Study guide: reading a binder's interface with a DUF1541 domain protein

The target is a DUF1541 domain-containing protein from the Terrabacteria group, and the binder is a small helical protein.

Target sequence: MTAEKTEMHEHTGSKKVHGLKKAEQPKYKAGTKVKLTADHMKGMKDANATIVNAYDSKLYAVDYKSTSDKKMVKDHKWVTINEIEGNRKEYKKGDKVTLKADHMAGMKNSSATIVEIQKGPAYMVNYQPTNGGKQVTNHKWVAEDEIEKR
Starting binder sequence: NFYRKMTPAQRREEIRELYEQLEDLFEELAQADPRLARDARRVIRYLRRGQARAAYRLYRRIARYIKRNHSDLASDIENVFEMLEEALAAQ

Backbone model:
């Protein structure tokens, strides 16, 4: 039984998002101060955060085989449609795909399986981990139901 | 329609961001494939001058190669050009 996920990409993500439209009327606008209820990473749950932007895409959870250490990463939340190789408009649970996403070391170009799908929008956030880590900037992604107003 | 709902100032900022996205994608192409570097730099030069139509025309001459050899970037490029065209039409 594998232990916890490896650490995410360092504290600084790229703010750049290519090929997605910004969400037209997101529940949380850019600049909104929020609290995260997501628990994707250590220190994320209950963290104070600020919305960077919201984008028009479904959210896909994936299992993928890391290209760097060949280990399986289970239930990575989340990737967006533009972060999956190909030109499809949507995917279903069980679909086998190649990831364009680079949220974690070894993720880009990895083979993956779609394991969960949520309706968008997809939110990019800055947050202060509750476990004393450095602020995480431009984190991709949290779902709308993983956010609450503070 | 999405861009038509914006104020003129908001729309100009969105257009600037769309140009930047295209420049980034063509810079990635130039880095990934030396055979594209010259043409990619020419596309970037048109984009920096705000010459979207000229940039698109040059892209079309190399698009088949890009779609075959860099399919991961091709779809992003096509999507951003489409968004840019839509945004410019809304001015």
């Amino acid at each position: 039984m594998t232990a916890e996920k490896t650490e995410m990409h360092e504290h600084t993500g790229s703010k750049k998002v290519h090929g997605l439209k910004k969400a037209e009327q997101p529940k949380y606008k850019a600049g909104t101060k929020v609290k995260l209820t997501a628990d994707h990473m250590k220190g994320m749950k209950d963290a104070n955060a600020t919305i960077v932007n919201a984008y028009d895409s479904k959210l896909y959870a994936v299992d993928y085989k890391s290209t760097s250490d060949k280990k399986m990463v289970k239930d990575h939340k989340w990737v967006t449609i533009n972060e999956i190789e190909g030109n499809r408009k949507e995917y279903k649970k069980g679909d086998k795909v190649t990831l364009k996403a680079d949220h974690m070391a070894g993720m880009k170009n990895s083979s993956a399986t779609i394991v969960e799908i949520q309706k968008g929008p997809a939110y990019m956030v800055n947050y202060q981990p509750t476990n004393g880590g450095k602020q995480v900037t431009n984190h991709k992604w949290v779902a709308e139901d993983e956010i609450e107003k503070r | 329609n999405f861009y038509r709902k914006m104020t003129p100032a908001q729309r100009r900022e969105e257009i600037r961001e769309l140009y930047e996205q295209l420049e980034d994608l063509f810079e990635e192409l130039a880095q990934a494939d030396p055979r594209l570097a010259r043409d990619a730099r020419r596309v970037i030069r048109y984009l920096r001058r705000g010459q979207a139509r000229a940039a698109y025309r040059l892209y079309r001459r190399i698009a088949r190669y890009i779609k075959r050899n860099h399919s991961d970037l091709a779809s992003d490029i096509e999507n951003v050009f489409e968004m840019l065209e839509e945004a410019l039409a809304a001015q």

The binder sits against target loops: the stretch from Lys16 to Glu24, a second stretch around Asn82 to Asn87, and Lys100. The site is rich in lysine. In the starting binder, helix 1 brings Glu14, Glu17, Gln21, Asp24 and Leu25 to the first stretch, with Phe2 and Lys5 near the target's Glu24. Helix 4 places Asp72 and Asp76 by Lys100, and Met83 and Glu86 by Gly19 to Lys21. All structures here are computed models, and whether a swap strengthens, weakens or preserves binding is likewise a computed judgment, not a measurement. Each design is compared with the parent sequence, the best one so far.

Design 1. Binder Ser75, on helix 4, only grazes the target's Gly86 and Lys100. Suppose p.Ser75Leu were present. Would this binder be predicted to become a poorer binder of the target?
Result: Yes, a poorer one, so the parent sequence stays. The model finds no reliable placement for Leu75. A bulkier, greasy side chain may suit this spot less well than a small polar one, though no contacts are available to confirm it.

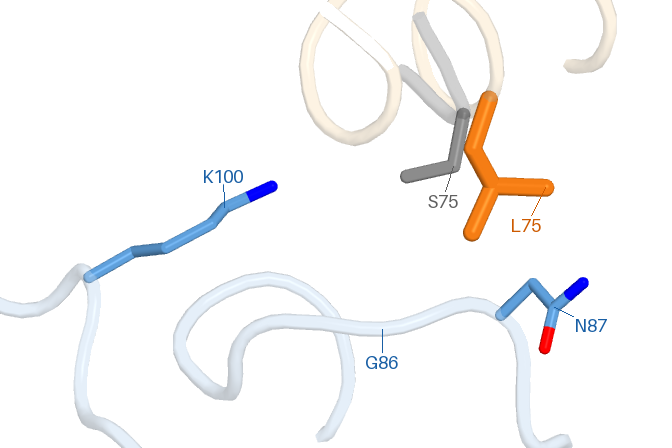
Close-up of p.Ser75Leu, old side chain gray and new one orange, with target residues Gly86, Asn87 and Lys100 in blue. In every panel, a dashed line is a polar contact in that particular model; the text counts only contacts that most of the models share.

Design 2. Binder Asp24, on helix 1, forms a salt bridge with the target's Lys16, hydrogen-bonds to His18 and packs against both. How does p.Asp24Glu change predicted affinity for the target?
Result: It probably leaves it unchanged, and the parent sequence is kept. Glu24 retains the salt bridge and the hydrogen bond, losing only the packing on His18. The likely reason is that the negative charge is preserved.

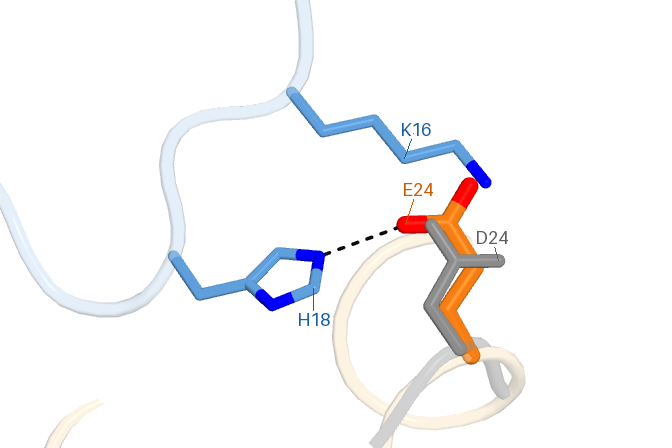
Close-up of p.Asp24Glu with target residues Lys16 and His18.

Design 3. The same Asp24, with the same contacts to Lys16 and His18, is now replaced by a large aromatic residue. Say whether p.Asp24Trp raises predicted binding.
Result: It doesn't; it is predicted to lower it, and the parent sequence stands. Trp24 has no dependable modelled position. Tryptophan has no negative charge to offer Lys16, which may explain the loss.

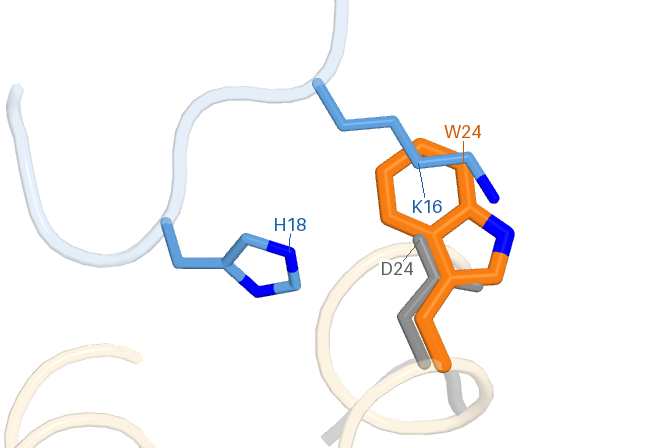
Close-up of p.Asp24Trp with target residues Lys16 and His18.

Design 4. Binder Asp76, on helix 4, makes a salt bridge with the target's Lys100. Would the p.Asp76Leu variant be predicted to bind the target weaker than the parent sequence, or stronger?
Result: Stronger, most likely, and by a large margin; this design becomes the parent sequence. Leu76 packs against Asn82. Elsewhere, binder Glu20 gains a salt bridge with Lys16, and Asp72 gains one with Lys100 while lying near the like-charged Glu85. Asp24 no longer packs on Lys16. Perhaps packing is worth more here than charge, with Asp72 taking over the pairing to Lys100.

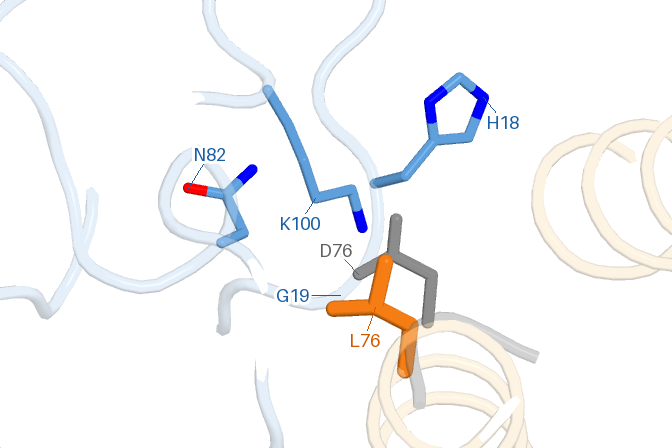
Close-up of p.Asp76Leu with target residues His18, Gly19, Asn82 and Lys100.

Design 5. Three residues change at once. Glu20 pairs with the target's Lys16; Gln21 packs on His18 and its side chain hydrogen-bonds to the backbone of Val17 and Gly19; Met83, on helix 4, packs on Gly19, Leu20 and Lys21. Suppose p.Glu20Tyr + p.Gln21His + p.Met83Trp were present. Would this binder be predicted to become a poorer binder of the target?
Result: Yes, a far poorer one, and the parent sequence holds. None of the three new side chains is placed with confidence. The loss of Glu20's charge could contribute, but the swaps came together and the blame cannot be divided.

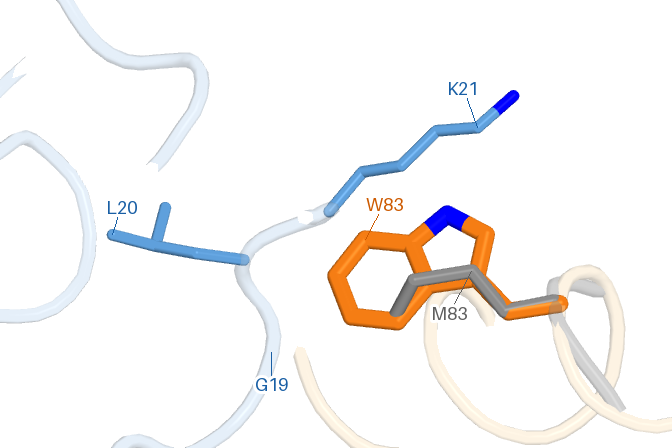
Close-up of p.Met83Trp, the variant laid onto the earlier design's pose, with target residues Gly19, Leu20 and Lys21.

Design 6. Gln21 has the contacts just described, Ser75 now packs on the target's Asn87, and Leu76 packs on Asn82. How does p.Gln21Tyr + p.Ser75His + p.Leu76Asp change predicted affinity for the target?
Result: It probably lowers it, and greatly; the parent sequence is unchanged. The model gives no trustworthy position for any of the new side chains. Removing the hydrophobic Leu76 may matter, but this combination cannot show which swap does the harm.

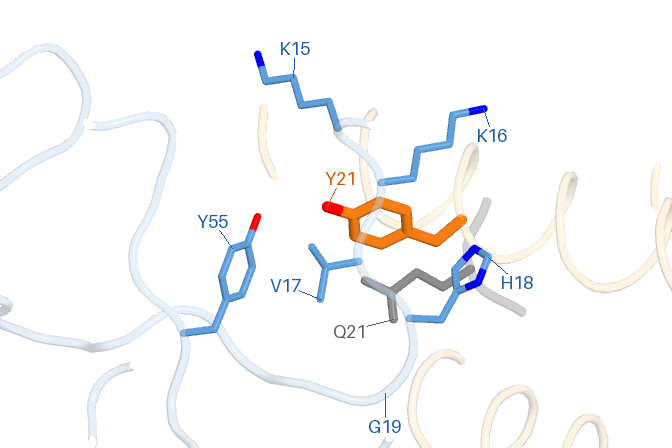
Close-up of p.Gln21Tyr with target residues Lys15, Lys16, Val17, His18, Gly19 and Tyr55.

Design 7. Binder Val80, on helix 4, makes only slight contact with the target's Gly19. Say whether p.Val80Tyr raises predicted binding.
Result: It doesn't; it is predicted to lower it severely, and the parent sequence remains. Tyr80 cannot be placed reliably. Tyrosine is much larger than valine, so crowding is a plausible cause, but not one the model demonstrates.

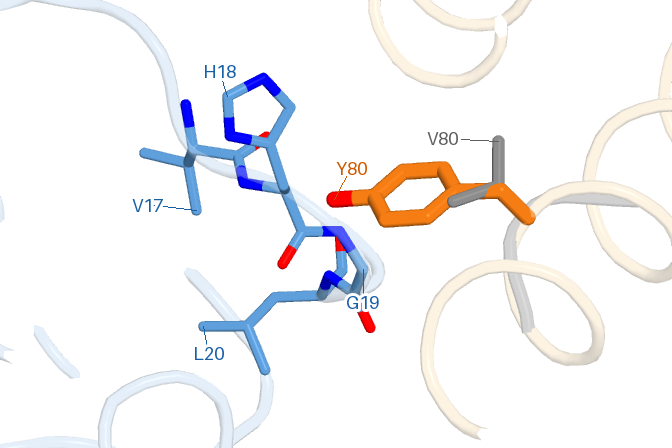
Close-up of p.Val80Tyr, the variant laid onto the earlier design's pose, with target residues Val17, His18, Gly19 and Leu20.

Design 8. Leu76 packs on the target's Asn82. Would the p.Leu76Glu variant be predicted to bind the target weaker than the parent sequence, or stronger?
Result: Weaker, most likely, and by a wide margin; the parent sequence stays. Glu76 forms a salt bridge with Lys100, and Asp24 regains packing on Lys16. In exchange, Glu20 loses its salt bridge with Lys16, Asp72 loses its own with Lys100, and Met83 no longer packs on Leu20. The new charge pair seems not to repay these losses.

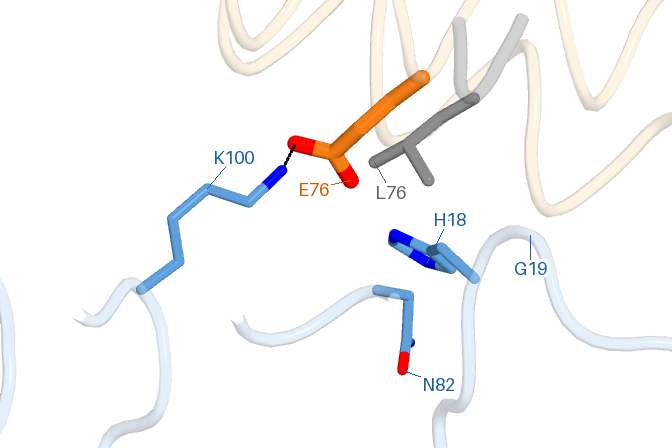
Close-up of p.Leu76Glu with target residues His18, Gly19, Asn82 and Lys100.

Design 9. Binder Leu47, on helix 2, has no steady contact with the target. Suppose p.Leu47Ile were present. Would this binder be predicted to become a poorer binder of the target?
Result: No, a better one, and it becomes the parent sequence. Ile47 does not touch the target either. Ser71 now packs on Asn87 in place of Ser75, while Asp72 loses packing on Glu85 and Lys100. These contacts don't explain the gain; any effect of residue 47 is presumably indirect.

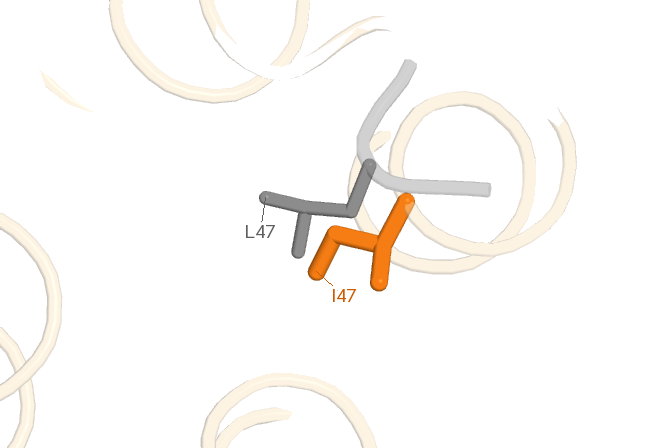
Close-up of p.Leu47Ile, with no target residue close enough to be drawn.

Design 10. Glu28, on helix 1, barely reaches the target's Lys100. Asp72, on helix 4, pairs with Lys100 and packs on Gly86, but lies near the like-charged Glu85. Glu82, also on helix 4, just brushes Lys21. How does p.Glu28Ile + p.Asp72Phe + p.Glu82Lys change predicted affinity for the target?
Result: It probably raises it, and this design becomes the parent sequence. Phe72 packs on Asn82, Ile84, Glu85 and Lys100, while Ile28 and Lys82 make no steady target contact. Packing on Asn87 passes from Ser71 back to Ser75. The broad new packing by Phe72 is a possible reason, but this design alone cannot separate the three swaps.

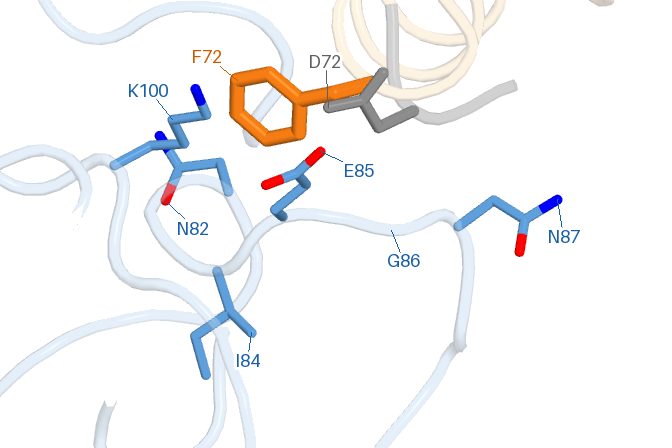
Close-up of p.Asp72Phe with target residues Asn82, Ile84, Glu85, Gly86, Asn87 and Lys100.

Design 11. Binder Glu14, on helix 1, packs on the target's Lys22 and forms a salt bridge with it. Say whether p.Glu14Tyr raises predicted binding.
Result: It doesn't; it is predicted to lower it sharply, and the parent sequence is retained. Tyr14 keeps no steady contact with the target, and Glu20 loses its salt bridge with Lys16. Losing a negative charge beside a lysine is the likely problem.

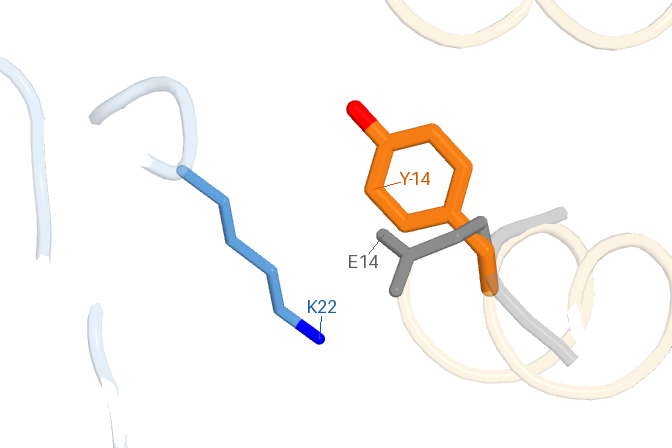
Close-up of p.Glu14Tyr with target residue Lys22.

Design 12. Binder Phe2, in the loop before helix 1, packs on the target's Lys21, Lys22 and Glu24. Would the p.Phe2Leu variant be predicted to bind the target weaker than the parent sequence, or stronger?
Result: Probably neither; the two are roughly equal, and the parent sequence is kept. Leu2 packs on the same three residues, though Asp24 loses its packing on Lys16. Either hydrophobic side chain seems to serve here.

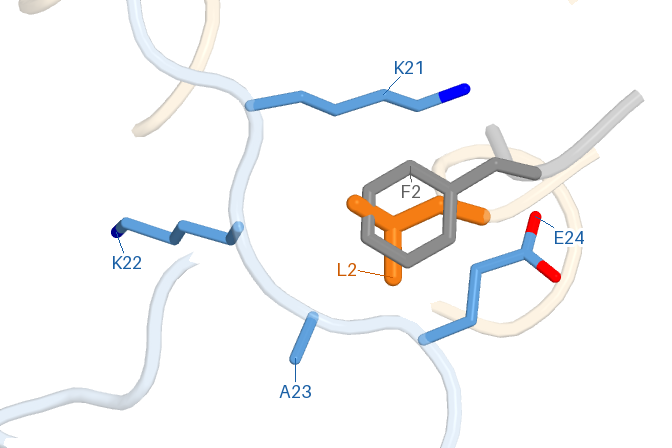
Close-up of p.Phe2Leu with target residues Lys21, Lys22, Ala23 and Glu24.

Design 13. Leu76 still packs on the target's Asn82. Suppose p.Leu76Asn were present, polar but uncharged. Would this binder be predicted to become a poorer binder of the target?
Result: Yes, a far poorer one, and the parent sequence stays. Asn76 makes only marginal contact with His18, Gly19 and Asn82, and Phe72 stops packing on Asn82. The loss of hydrophobic packing is the likely reason.

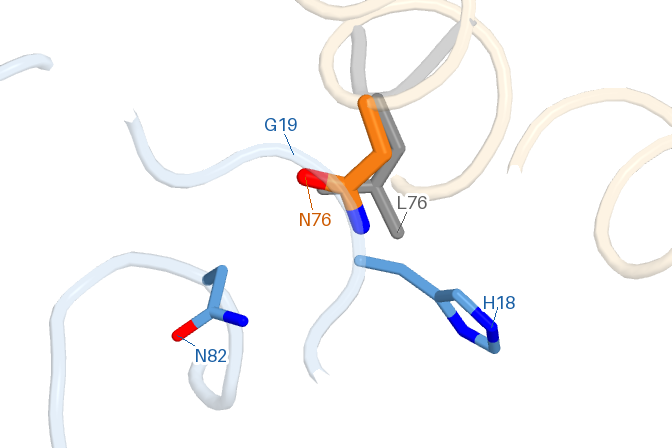
Close-up of p.Leu76Asn with target residues His18, Gly19 and Asn82.

Design 14. Phe72 packs on the target's Asn82, Ile84, Glu85 and Lys100. How does p.Phe72Asp, with Ile28 and Lys82 left in place, change predicted affinity for the target?
Result: It probably lowers it by a large amount, so the parent sequence remains. Asp72 recovers the salt bridge with Lys100 and packs on Glu85 and Gly86, but its charge again sits near that of Glu85. The wide aromatic packing appears to be worth more than the salt bridge.

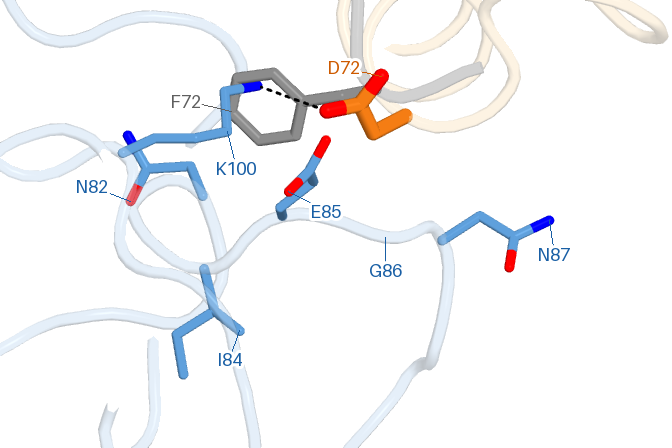
Close-up of p.Phe72Asp with target residues Asn82, Ile84, Glu85, Gly86, Asn87 and Lys100.

Design 15. Glu14 holds the target's Lys22 by packing and a salt bridge. Say whether p.Glu14Met raises predicted binding.
Result: It doesn't; it is predicted to lower it markedly, and the parent sequence stands. Met14 packs on Lys21 instead. Met6 gains packing on Glu24, Glu13 a salt bridge with Lys22, and Glu17 packing on Lys22. Yet Glu20 loses its salt bridge with Lys16, and Phe72 loses its packing on Asn82 and Ile84. Methionine can pack but cannot supply the missing charge, which may be why it falls short.

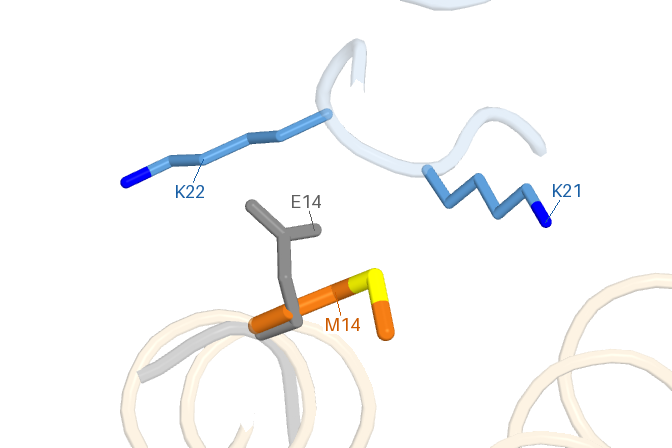
Close-up of p.Glu14Met, the old binder laid onto the new pose, with target residues Lys21 and Lys22.

Design 16. Phe2 packs on the target's Lys21, Lys22 and Glu24. Would the p.Phe2Lys variant be predicted to bind the target weaker than the parent sequence, or stronger?
Result: Weaker, most likely, and the parent sequence is unchanged. Lys2 packs on Lys21 and Glu24, and its side chain hydrogen-bonds to the backbone of Lys22. A positive charge close to two target lysines is probably unfavorable.

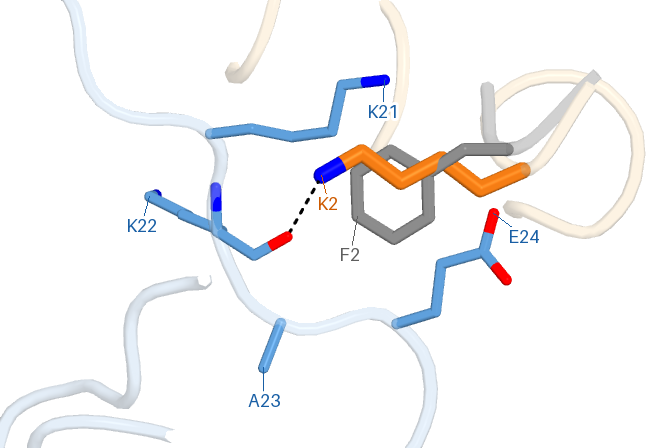
Close-up of p.Phe2Lys with target residues Lys21, Lys22, Ala23 and Glu24.

Design 17. Gln21 packs on the target's His18, and its side chain hydrogen-bonds to the backbone of Val17 and Gly19. Suppose p.Gln21Phe were present. Would this binder be predicted to become a poorer binder of the target?
Result: Yes, a far poorer one, and the parent sequence holds. Phe21 has no confident modelled position. Phenylalanine's side chain cannot form those hydrogen bonds, a likely part of the loss.

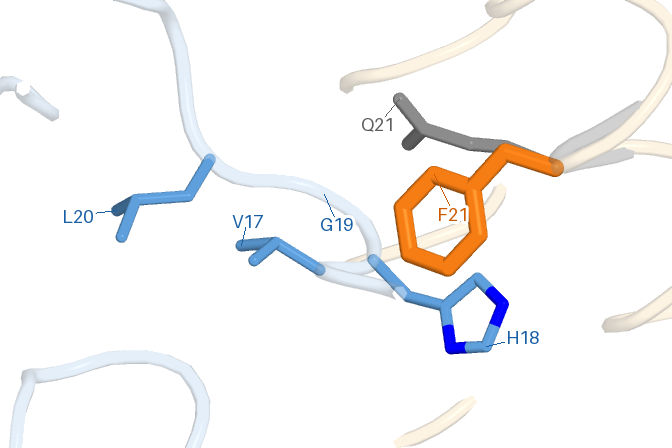
Close-up of p.Gln21Phe, the variant laid onto the earlier design's pose, with target residues Val17, His18, Gly19 and Leu20.

Design 18. Leu76 packs on the target's Asn82, with Phe72 packing nearby. How does p.Leu76Asp, on its own, change predicted affinity for the target?
Result: It probably lowers it greatly, and the parent sequence stays. Asp76 packs on His18 and pairs with Lys100; Ser71 hydrogen-bonds to Glu85, and Phe72 packs on Asn109 and uses its backbone to hydrogen-bond to Lys100. However, Glu20 loses its salt bridge with Lys16, and Phe72 its packing on Asn82 and Ile84. The new polar contacts seem not to make up for the lost packing.

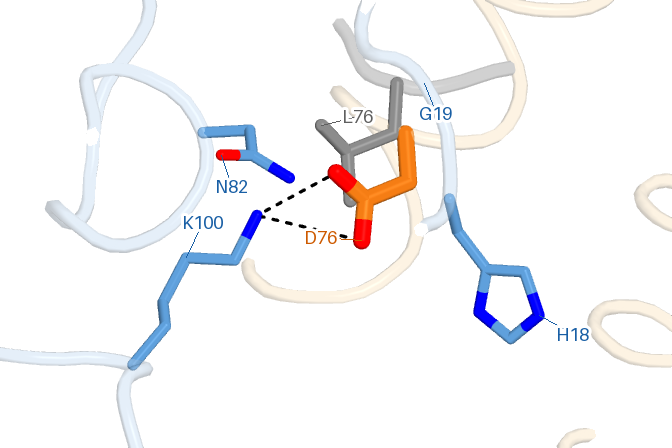
Close-up of p.Leu76Asp with target residues His18, Gly19, Asn82 and Lys100.

The best design overall is Design 10, which carries p.Glu28Ile, p.Leu47Ile, p.Asp72Phe, p.Asp76Leu and p.Glu82Lys relative to the start and is predicted to bind far better.

Final binder sequence: NFYRKMTPAQRREEIRELYEQLEDLFEILAQADPRLARDARRVIRYIRRGQARAAYRLYRRIARYIKRNHSFLASLIENVFKMLEEALAAQ

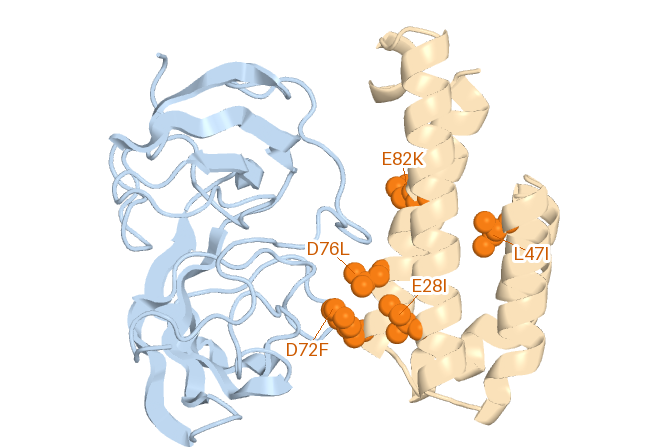
The whole final complex, target pale blue and binder pale orange, with the side chains that differ from the start shown as orange spheres.

What this target wants from a binder

The predictions favor a hydrophobic patch on helix 4, ringed by negative charges that meet the target's lysines. Position 76 wants leucine: aspartate, glutamate and asparagine all fare much worse, even when an acid pairs with Lys100. Position 72 favors phenylalanine over aspartate, packing across Asn82, Ile84, Glu85 and Lys100.

On helix 1, position 14 needs glutamate for Lys22, since neither tyrosine nor methionine replaces it. Position 24 needs an acid for Lys16, and aspartate or glutamate will do. Position 21 favors glutamine, which reaches the target's backbone; phenylalanine alone is much worse, while histidine and tyrosine were tried only alongside other swaps. Position 2 wants a hydrophobic side chain, phenylalanine or leucine, rather than lysine.

Avoid trading packing at 72 or 76 for a salt bridge with Lys100, and avoid bulk at position 80. Leucine at 75 looked unfavorable in the starting binder. Met83 packs well as it is, but its replacement was tested only in combination. The benefit of isoleucine at 47 is predicted but unexplained, and the separate contributions of Ile28 and Lys82 remain unknown.